User: How can a nanobody cover exposed hydrophobic side chains while also suiting the charged and polar groups around them? That is the problem at this largely helical site on a thioesterase from a Rhodospirillaceae bacterium.

Target: MTEKEYPSRRNFSFFVDIPTRWMDSDVYGHVNNVEYYSYIDTAVNMHLVKKVMLNPNTASVFGVVAETGCKFFKEIQHPDIVEAGIRVMRIGNSSVTYQVALFRHSDGSLAALGHFVHVYVDRKTRRPKTVPDAFRGELNKLIT

Starting nanobody: EVQLVESGGGLVQAGGSLRLSCVASGITLGNGLTAWYRQPPGNERDWVATILRNVTLYADSVKGRFTVSRDNAKNTLYLQMNSLEPEDTATYYCWDFGHGIWGQGTLVTVSS

Co-folded model of the target and the binder:
Amino acid sequence: MTEKEYPSRRNFSFFVDIPTRWMDSDVYGHVNNVEYYSYIDTAVNMHLVKKVMLNPNTASVFGVVAETGCKFFKEIQHPDIVEAGIRVMRIGNSSVTYQVALFRHSDGSLAALGHFVHVYVDRKTRRPKTVPDAFRGELNKLIT
Amino acid sequence: EVQLVESGGGLVQAGGSLRLSCVASGITLGNGLTAWYRQPPGNERDWVATILRNVTLYADSVKGRFTVSRDNAKNTLYLQMNSLEPEDTATYYCWDFGHGIWGQGTLVTVSS
């Protein structure tokens, strides 16, 4: 195993603990791969909630998913907790690219590594909007 | 008709408990991002708690006392409020991020 194949937990500065649910599992008892995308989505959006959506005047920030993908390394079995770490790979004018790592709480191992692209849009017109300055500041803290 | 309707507010003594409900109609709450806010008399609306999927987040002032939950079979968001204090007095609103809608609010008054 090469030491540069995976990022480590220390590379991620914001984490969300996501308990698995019985309904996440397929008939063979493993979390369905579709649910990994749900964990990724949840982690990104909980950061947004914590940093931006606490103020009701800014609670209307609206991002759409432009792209997401995931490399799967290990199965996850219910019950477990998914420790989802996020970092920012790129901040564009209207877009943010995250890397998301899903660690299994049960043994600390990396189960998946994904990417997630938000494009910020006007809620009514769906046309791209510039990432708000206050949020851009919070995102810069995740680049490291 | 798309709407969120809060209920369960009322007058309660300090130290008491209330459970608020927010019933959604015309939309499905699902695993979506939904939240409780409150507006104390004469003040701005403040965030209280959020649920997304099965992950919850709370304002510091309510941690350990309030619990947000969702029952998708009933399409209902709940806020269980324990150990109520006079400063919890407010109109409580539920909010759904995906559809951009607010409820009408339910008043909670905590007397000393």
């Amino acid at each position: 195993m090469t030491e540069k194949e995976y990022p480590s937990r220390r590379n991620f500065s914001f984490f969300v603990d996501i308990p698995t649910r019985w309904m996440d599992s397929d008939v063979y008892g493993h979390v369905n791969n579709v649910e990994y995308y749900s964990y990724i989505d949840t982690a990104v959006n909980m950061h947004l909630v914590k940093k931006v959506m606490l103020n009701p005047n800014t609670a209307s920030v609206f991002g759409v998913v432009a792209e997401t993908g995931c490399k799967f390394f290990k199965e996850i079995q219910h019950p477990d907790i998914v420790e989802a770490g996020i970092r920012v790979m790129r901040i564009g004018n209207s877009s943010v690219t995250y890397q998301v790592a899903l660690f299994r709480h049960s043994d600390g191992s990396l189960a998946a590594l994904g990417h997630f692209v938000h494009v910020y849009v006007d809620r009514k017109t769906r046309r791209p909007k510039t990432v708000p300055d206050a949020f851009r500041g919070e995102l810069n803290k995740l680049i490291t | 008709e798309v709407q969120l309707v809060e209920s369960g507010g009322g007058l309660v003594q300090a130290g008491g408990s209330l459970r608020l409900s927010c019933v959604a109609s015309g939309i499905t709450l699902g695993n979506g991002l939904t939240a409780w806010y409150r507006q104390p008399p004469g003040n701005e609306r403040d965030w209280v708690a959020t649920i997304l999927r099965n992950v919850t987040l709370y304002a510091d002032s309510v941690k350990g006392r309030f619990t947000v939950s969702r029952d998708n079979a009933k399409n209902t968001l709940y806020l269980q409020m324990n150990s109520l204090e006079p400063e919890d007095t407010a109109t409580y609103y539920c909010w759904d991020f995906g559809h951009g809608i607010w409820g009408q609010g339910t008043l909670v008054t905590v007397s000393s």

Advisor: It needs to fit the greasy surface without burying polar groups that have no partner. Every structure and outcome here is computed, so the rankings reflect predictions rather than measured affinities. Each step is compared with the baseline, the best design so far. Numbering is sequential along each chain, not by an antibody scheme.

User: The first step is N31Q+L52H. Binder Asn31 in CDR1 hydrogen-bonds to target Arg21, and Leu52 in CDR2 lies against target Thr42, Asn45 and Met46. What happens?

Advisor: The variant ranks far worse, and the baseline stays. No reliable pose emerges, so there are no new contacts to read. Histidine may be too polar for leucine's place, but either mutation could be responsible.

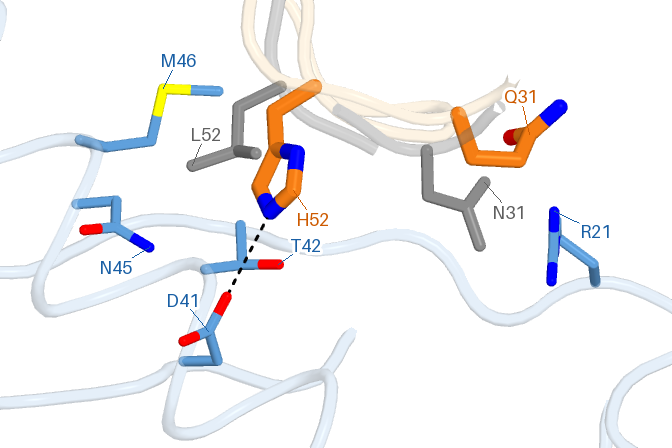
N31Q+L52H near target Arg21, Thr42, Asn45 and Met46, with old side chains gray, new ones orange and target residues blue. The close-ups each come from a single predicted structure, whose polar contacts are dashed; the text counts only contacts that most of the models share.

User: What about L57V+G98A? Binder Leu57 in CDR2 rests on target Met46 and Lys50, while Gly98 in CDR3 grazes target Arg123.

Advisor: This is a poorer predicted binder and is dropped. Val57 keeps both partners, and the Ala98 backbone hydrogen-bonds to target Arg123. The shorter valine may cover the surface less well, though the contacts show no clear loss.

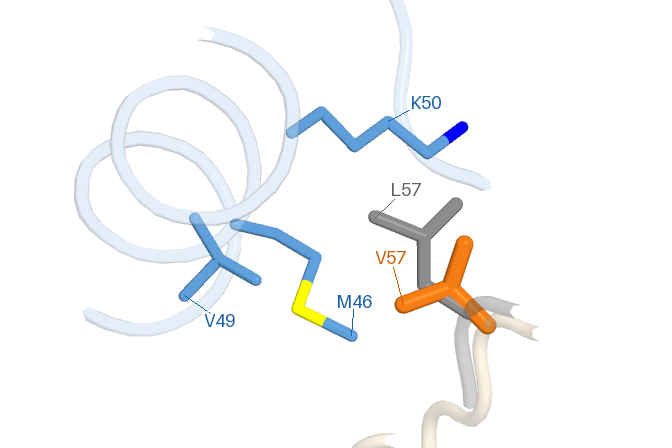
L57V beside target Met46, Val49 and Lys50.

User: And R53H+L57W, both in CDR2? Binder Arg53 forms salt bridges with target Asp24 and Glu35, hydrogen-bonds to Ser38, and touches Tyr39, Thr42 and the like-charged Arg21. Binder Leu57 meets target Met46 and Lys50.

Advisor: It ranks better and becomes the baseline. The pose shifts, with His53 only brushing target Arg21. Trp57 spans target Val16, Thr42 and Met46 and hydrogen-bonds to the Asp17 backbone. Binder framework Tyr37 leaves target Pro56 and bonds to the Val49 backbone. An indole offers a broad face and an NH donor, which plausibly suits this junction of strand and helix, but neither mutation is tested alone.

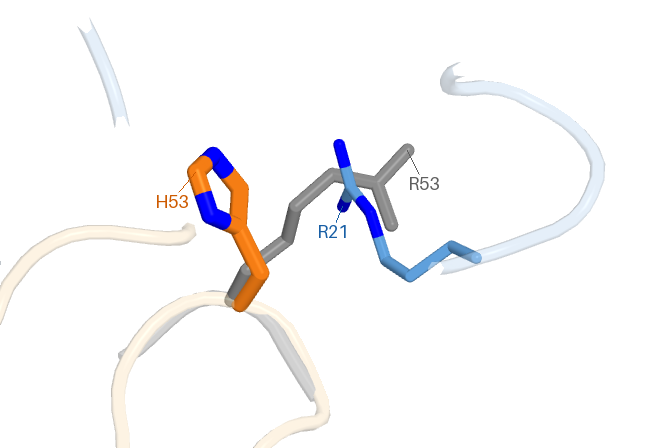
R53H near target Arg21, with the old binder laid onto the new pose.

User: How does W57K+G100D fare? Binder Trp57 has those strand and helix contacts, and Gly100 in CDR3 lightly touches target Ala59 and Arg123.

Advisor: It is a far poorer predicted binder, with no dependable pose, and is discarded. Lysine probably cannot replace the indole's flat surface, and aspartate may constrain or crowd CDR3.

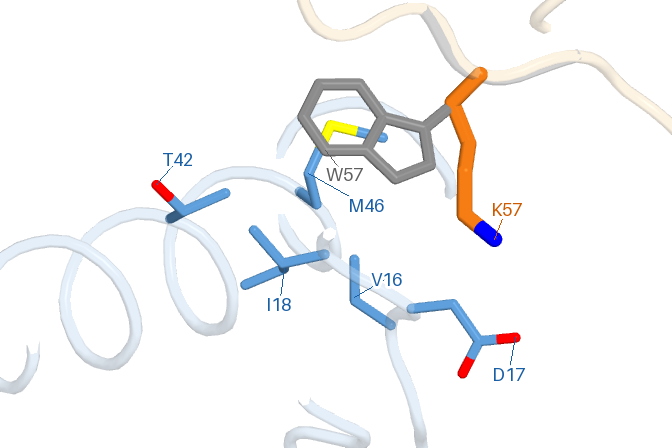
W57K laid onto the earlier design's pose, near target Val16, Asp17, Thr42 and Met46.

User: Take L52G+F97W. Binder Leu52 now just grazes target Thr42, while Phe97 in CDR3 sits against target Asn45, Val49 and Met53.

Advisor: The pair ranks far worse, leaving the baseline in place. The nanobody cannot be placed with confidence. Glycine might loosen CDR2, or tryptophan might be too large for phenylalanine's space.

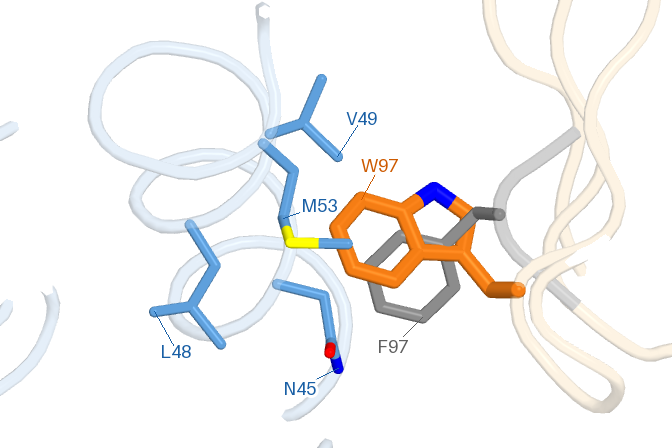
F97W among target Asn45, Leu48, Val49 and Met53.

User: What does N54G+W95D do? Binder Asn54 in CDR2 skims target Arg21, and Trp95 in CDR3 leans on target Met53.

Advisor: It gives a much poorer predicted binder and is not kept. Neither new residue holds a steady target contact. In a shifted pose, binder Tyr37 trades target Leu54 for Met53. Replacing a large nonpolar surface with a carboxylate is probably costly beside methionine, although the glycine may contribute.

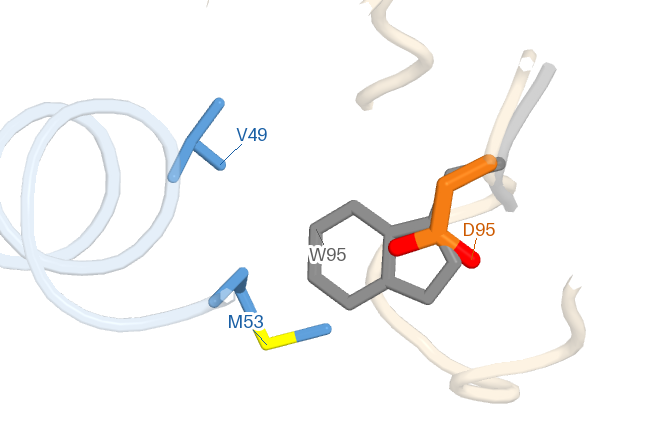
W95D beside target Val49 and Met53.

User: Consider L52W+G98S. Binder Leu52 has slight contact with target Thr42, and the Gly98 backbone now hydrogen-bonds to target Arg123.

Advisor: The ranking is essentially unchanged, so the baseline stands. Trp52 lies against target Ser38 and Thr42, and binder His53 gains a hydrogen bond to target Arg21, but Ser98 only brushes target Arg123. Position 52 seems to have room for bulk, and gains and losses may cancel.

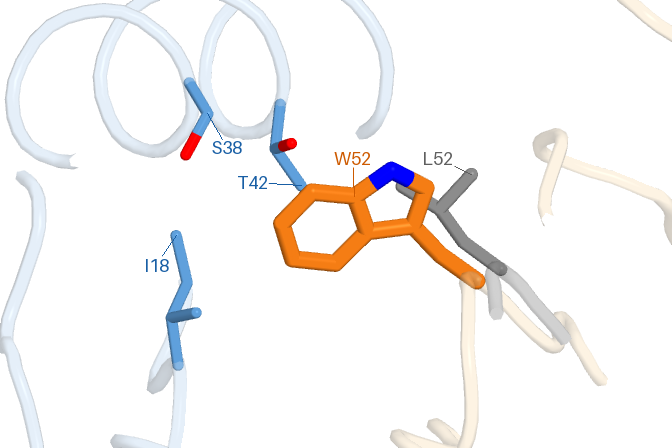
L52W near target Ile18, Ser38 and Thr42.

User: And F97H+G98K? Binder Phe97 contacts target Asn45, Val49 and Met53, and Gly98 has that backbone bond to target Arg123.

Advisor: This is a better predicted binder, and both mutations carry forward. His97 touches and hydrogen-bonds to target Asn45, while Lys98 has no consistent partner. Binder His53 also bonds to target Arg21, and binder Leu52 settles onto target Thr42. Histidine may help by keeping a ring while satisfying the asparagine's amide, though an indirect effect of lysine cannot be excluded.

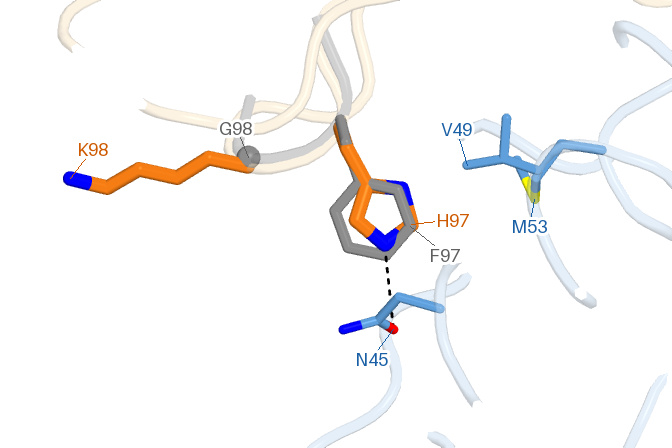
F97H+G98K with target Asn45, Val49 and Met53.

User: What comes of L33I+H99T? Binder Leu33 in CDR1 rests on target Val49, and His99 in CDR3 just reaches target Arg123.

Advisor: The design ranks far worse and is set aside. Ile33 touches target Asn45, Val49 and Met53, and Thr99 still skims target Arg123. The contacts do not explain the drop, which shows that touching more residues need not help.

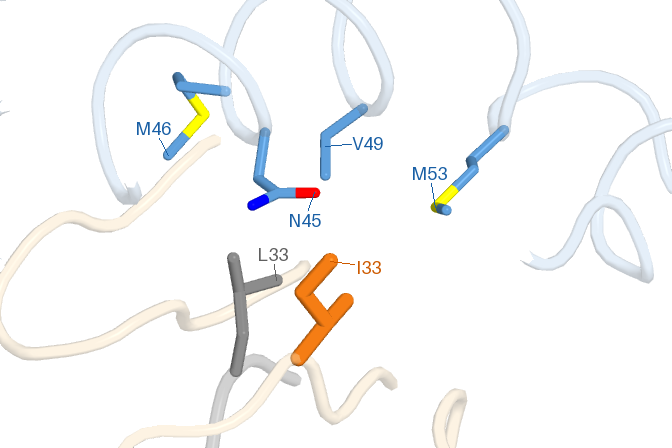
L33I among target Asn45, Met46, Val49 and Met53.

User: How about T50L+G100V? Binder Thr50 in CDR2 meets target Met46, and Gly100 grazes target Ala59 and Arg123.

Advisor: A far poorer predicted binder results, so the baseline holds. Leu50 contacts target Met46 and Val49, and Val100 presses on target Ala59 and Arg123. However, the pose shifts, and binder Tyr37 loses both its packing and its hydrogen bond with target Val49. Added bulk at either position may push the nanobody out of place.

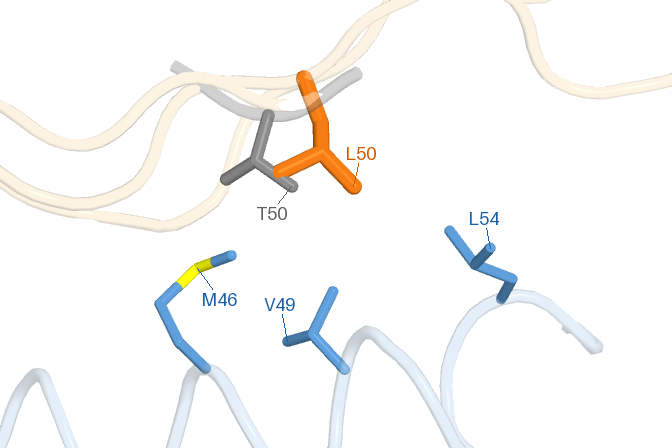
T50L beside target Met46, Val49 and Leu54.

User: Now L33F+A35L, both in CDR1. Binder Leu33 sits on target Val49, which binder Ala35 scarcely reaches.

Advisor: It ranks about level with the baseline and is not adopted. Phe33 lies across target Thr42, Asn45 and Met46, while Leu35 takes over the contact with target Val49. The larger side chains appear to redistribute the packing without a net benefit.

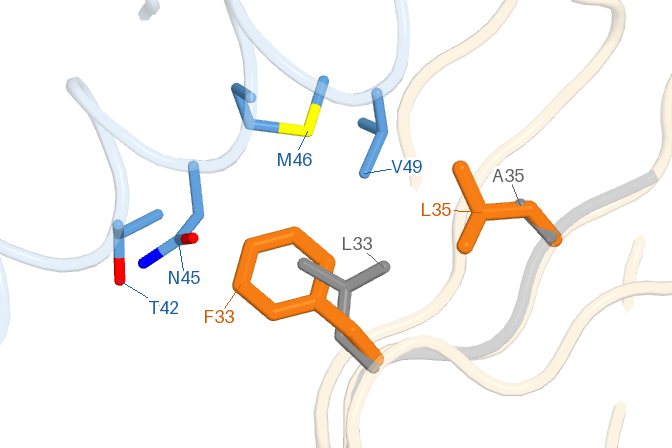
L33F+A35L with target Thr42, Asn45, Met46 and Val49.

User: What about W57E+H97M? Binder Trp57 covers target Val16, Thr42 and Met46 and bonds to the Asp17 backbone. Binder His97 bonds to target Asn45.

Advisor: This step ranks far worse and is dropped. Both hydrogen bonds disappear. Glu57 touches target Met46 and Lys50, and the Met97 backbone bonds to target Arg123. The pose shifts, returning binder Tyr37 from target Val49 to Pro56. The two rings may have helped hold the baseline's orientation, though their effects cannot be separated.

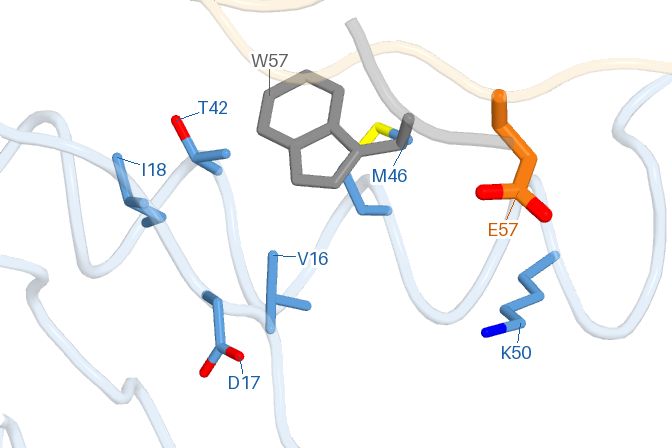
W57E near target Val16, Asp17, Thr42, Met46 and Lys50.

User: And A35L+K98L? Binder Ala35 brushes target Val49, and Lys98 has no settled contact.

Advisor: The variant is a much poorer predicted binder, and the baseline remains. Leu35 meets target Val49, while Leu98 touches target Phe62 and bonds through its backbone to Arg123. The pose moves, and binder Tyr37 again loses target Val49. Since Leu35 is tolerated alongside Phe33, suspicion leans toward Leu98, but the different neighbor leaves that uncertain.

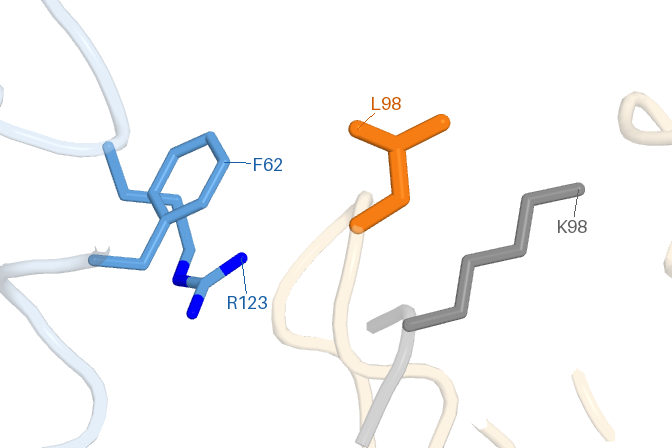
K98L beside target Phe62 and Arg123.

User: How does H53R+W95M do? Binder His53 touches and hydrogen-bonds to target Arg21, and Trp95 lies against target Met53 and Ala59.

Advisor: It ranks better, making it the new baseline. The restored Arg53 forms a salt bridge with target Glu35 and a hydrogen bond to Ser38, despite lying against the positive Arg21. Met95 rests on target Val49, and binder framework Trp102 gains target Leu54 and Asn55. Arginine's polar bonds may outweigh the repulsion, or flexible methionine may let the framework settle closer. Arg53 is removed in one improving step and restored in another, so its own contribution is unresolved.

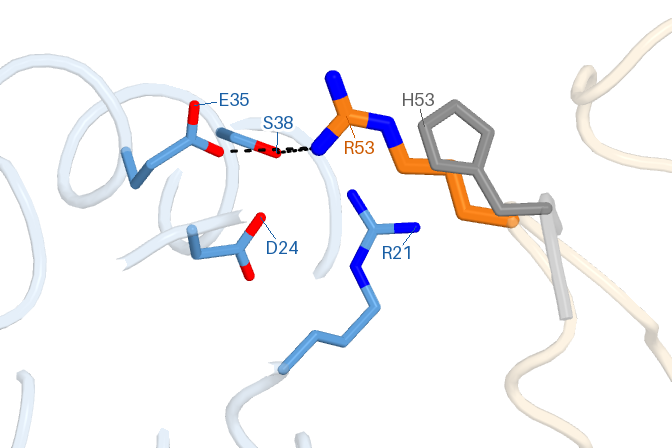
H53R among target Arg21, Asp24, Glu35 and Ser38.

User: Consider L52N+W57Q. Binder Leu52 contacts target Thr42, and Trp57 retains target Val16, Thr42, Met46 and the Asp17 backbone.

Advisor: The pair ranks far worse and is not kept. Asn52 only skims target Thr42 and Met46, while Gln57 keeps just target Met46. Binder Tyr37 also loses its packing against target Val49. The amides probably provide too little nonpolar surface here.

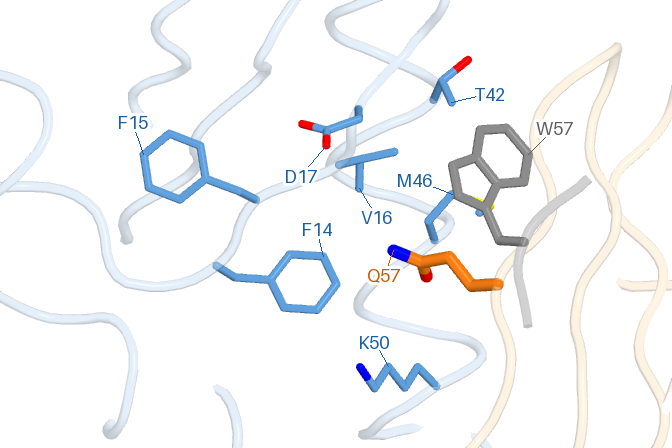
W57Q near target Val16, Asp17, Thr42 and Met46.

User: Which design is best overall?

Advisor: The one carrying L57W+W95M+F97H+G98K, with the original Arg53 restored. It is a far better predicted binder than the start, with a confidently modelled interface.

Final nanobody: EVQLVESGGGLVQAGGSLRLSCVASGITLGNGLTAWYRQPPGNERDWVATILRNVTWYADSVKGRFTVSRDNAKNTLYLQMNSLEPEDTATYYCMDHKHGIWGQGTLVTVSS

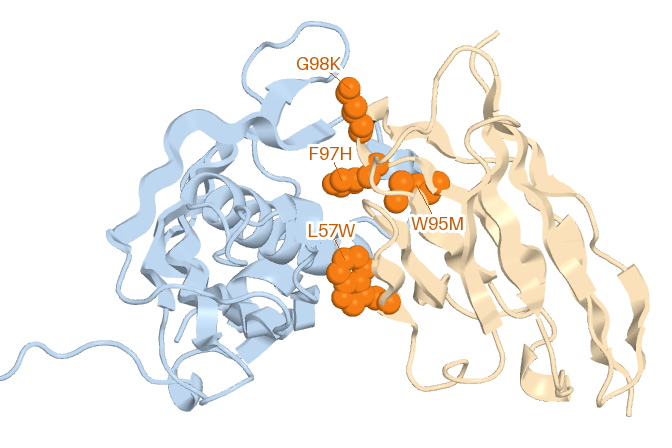
The whole final complex, with the target pale blue, the binder pale orange and side chains that differ from the start as orange spheres.

User: What does this target want from a binder?

Advisor: The predictions favor nonpolar cover over target Thr42, Met46 and Val49, with hydrogen bonds around it. Because the mutations come in pairs, preferences at single positions remain inferences.

The clearest is tryptophan at binder position 57, reaching target Val16 and the Asp17 backbone. Histidine at 97 suits target Asn45, methionine at 95 suits target Val49, and position 52 favors a hydrophobic side chain, either leucine or tryptophan. Binder Arg53 pairs with target Glu35 and Ser38, while Lys98 ends up bonding to target Arg123 through its backbone. The binder's Leu33, Thr50 and framework Tyr37, Trp47 and Trp102 extend the packing.

The predictions disfavor designs with charged or amide side chains at binder position 57, glycine or polar ones at 52, aspartate at 95, or replacements for Gly100. They also disfavor extra contacts gained at the cost of pulling binder Tyr37 away from target Val49.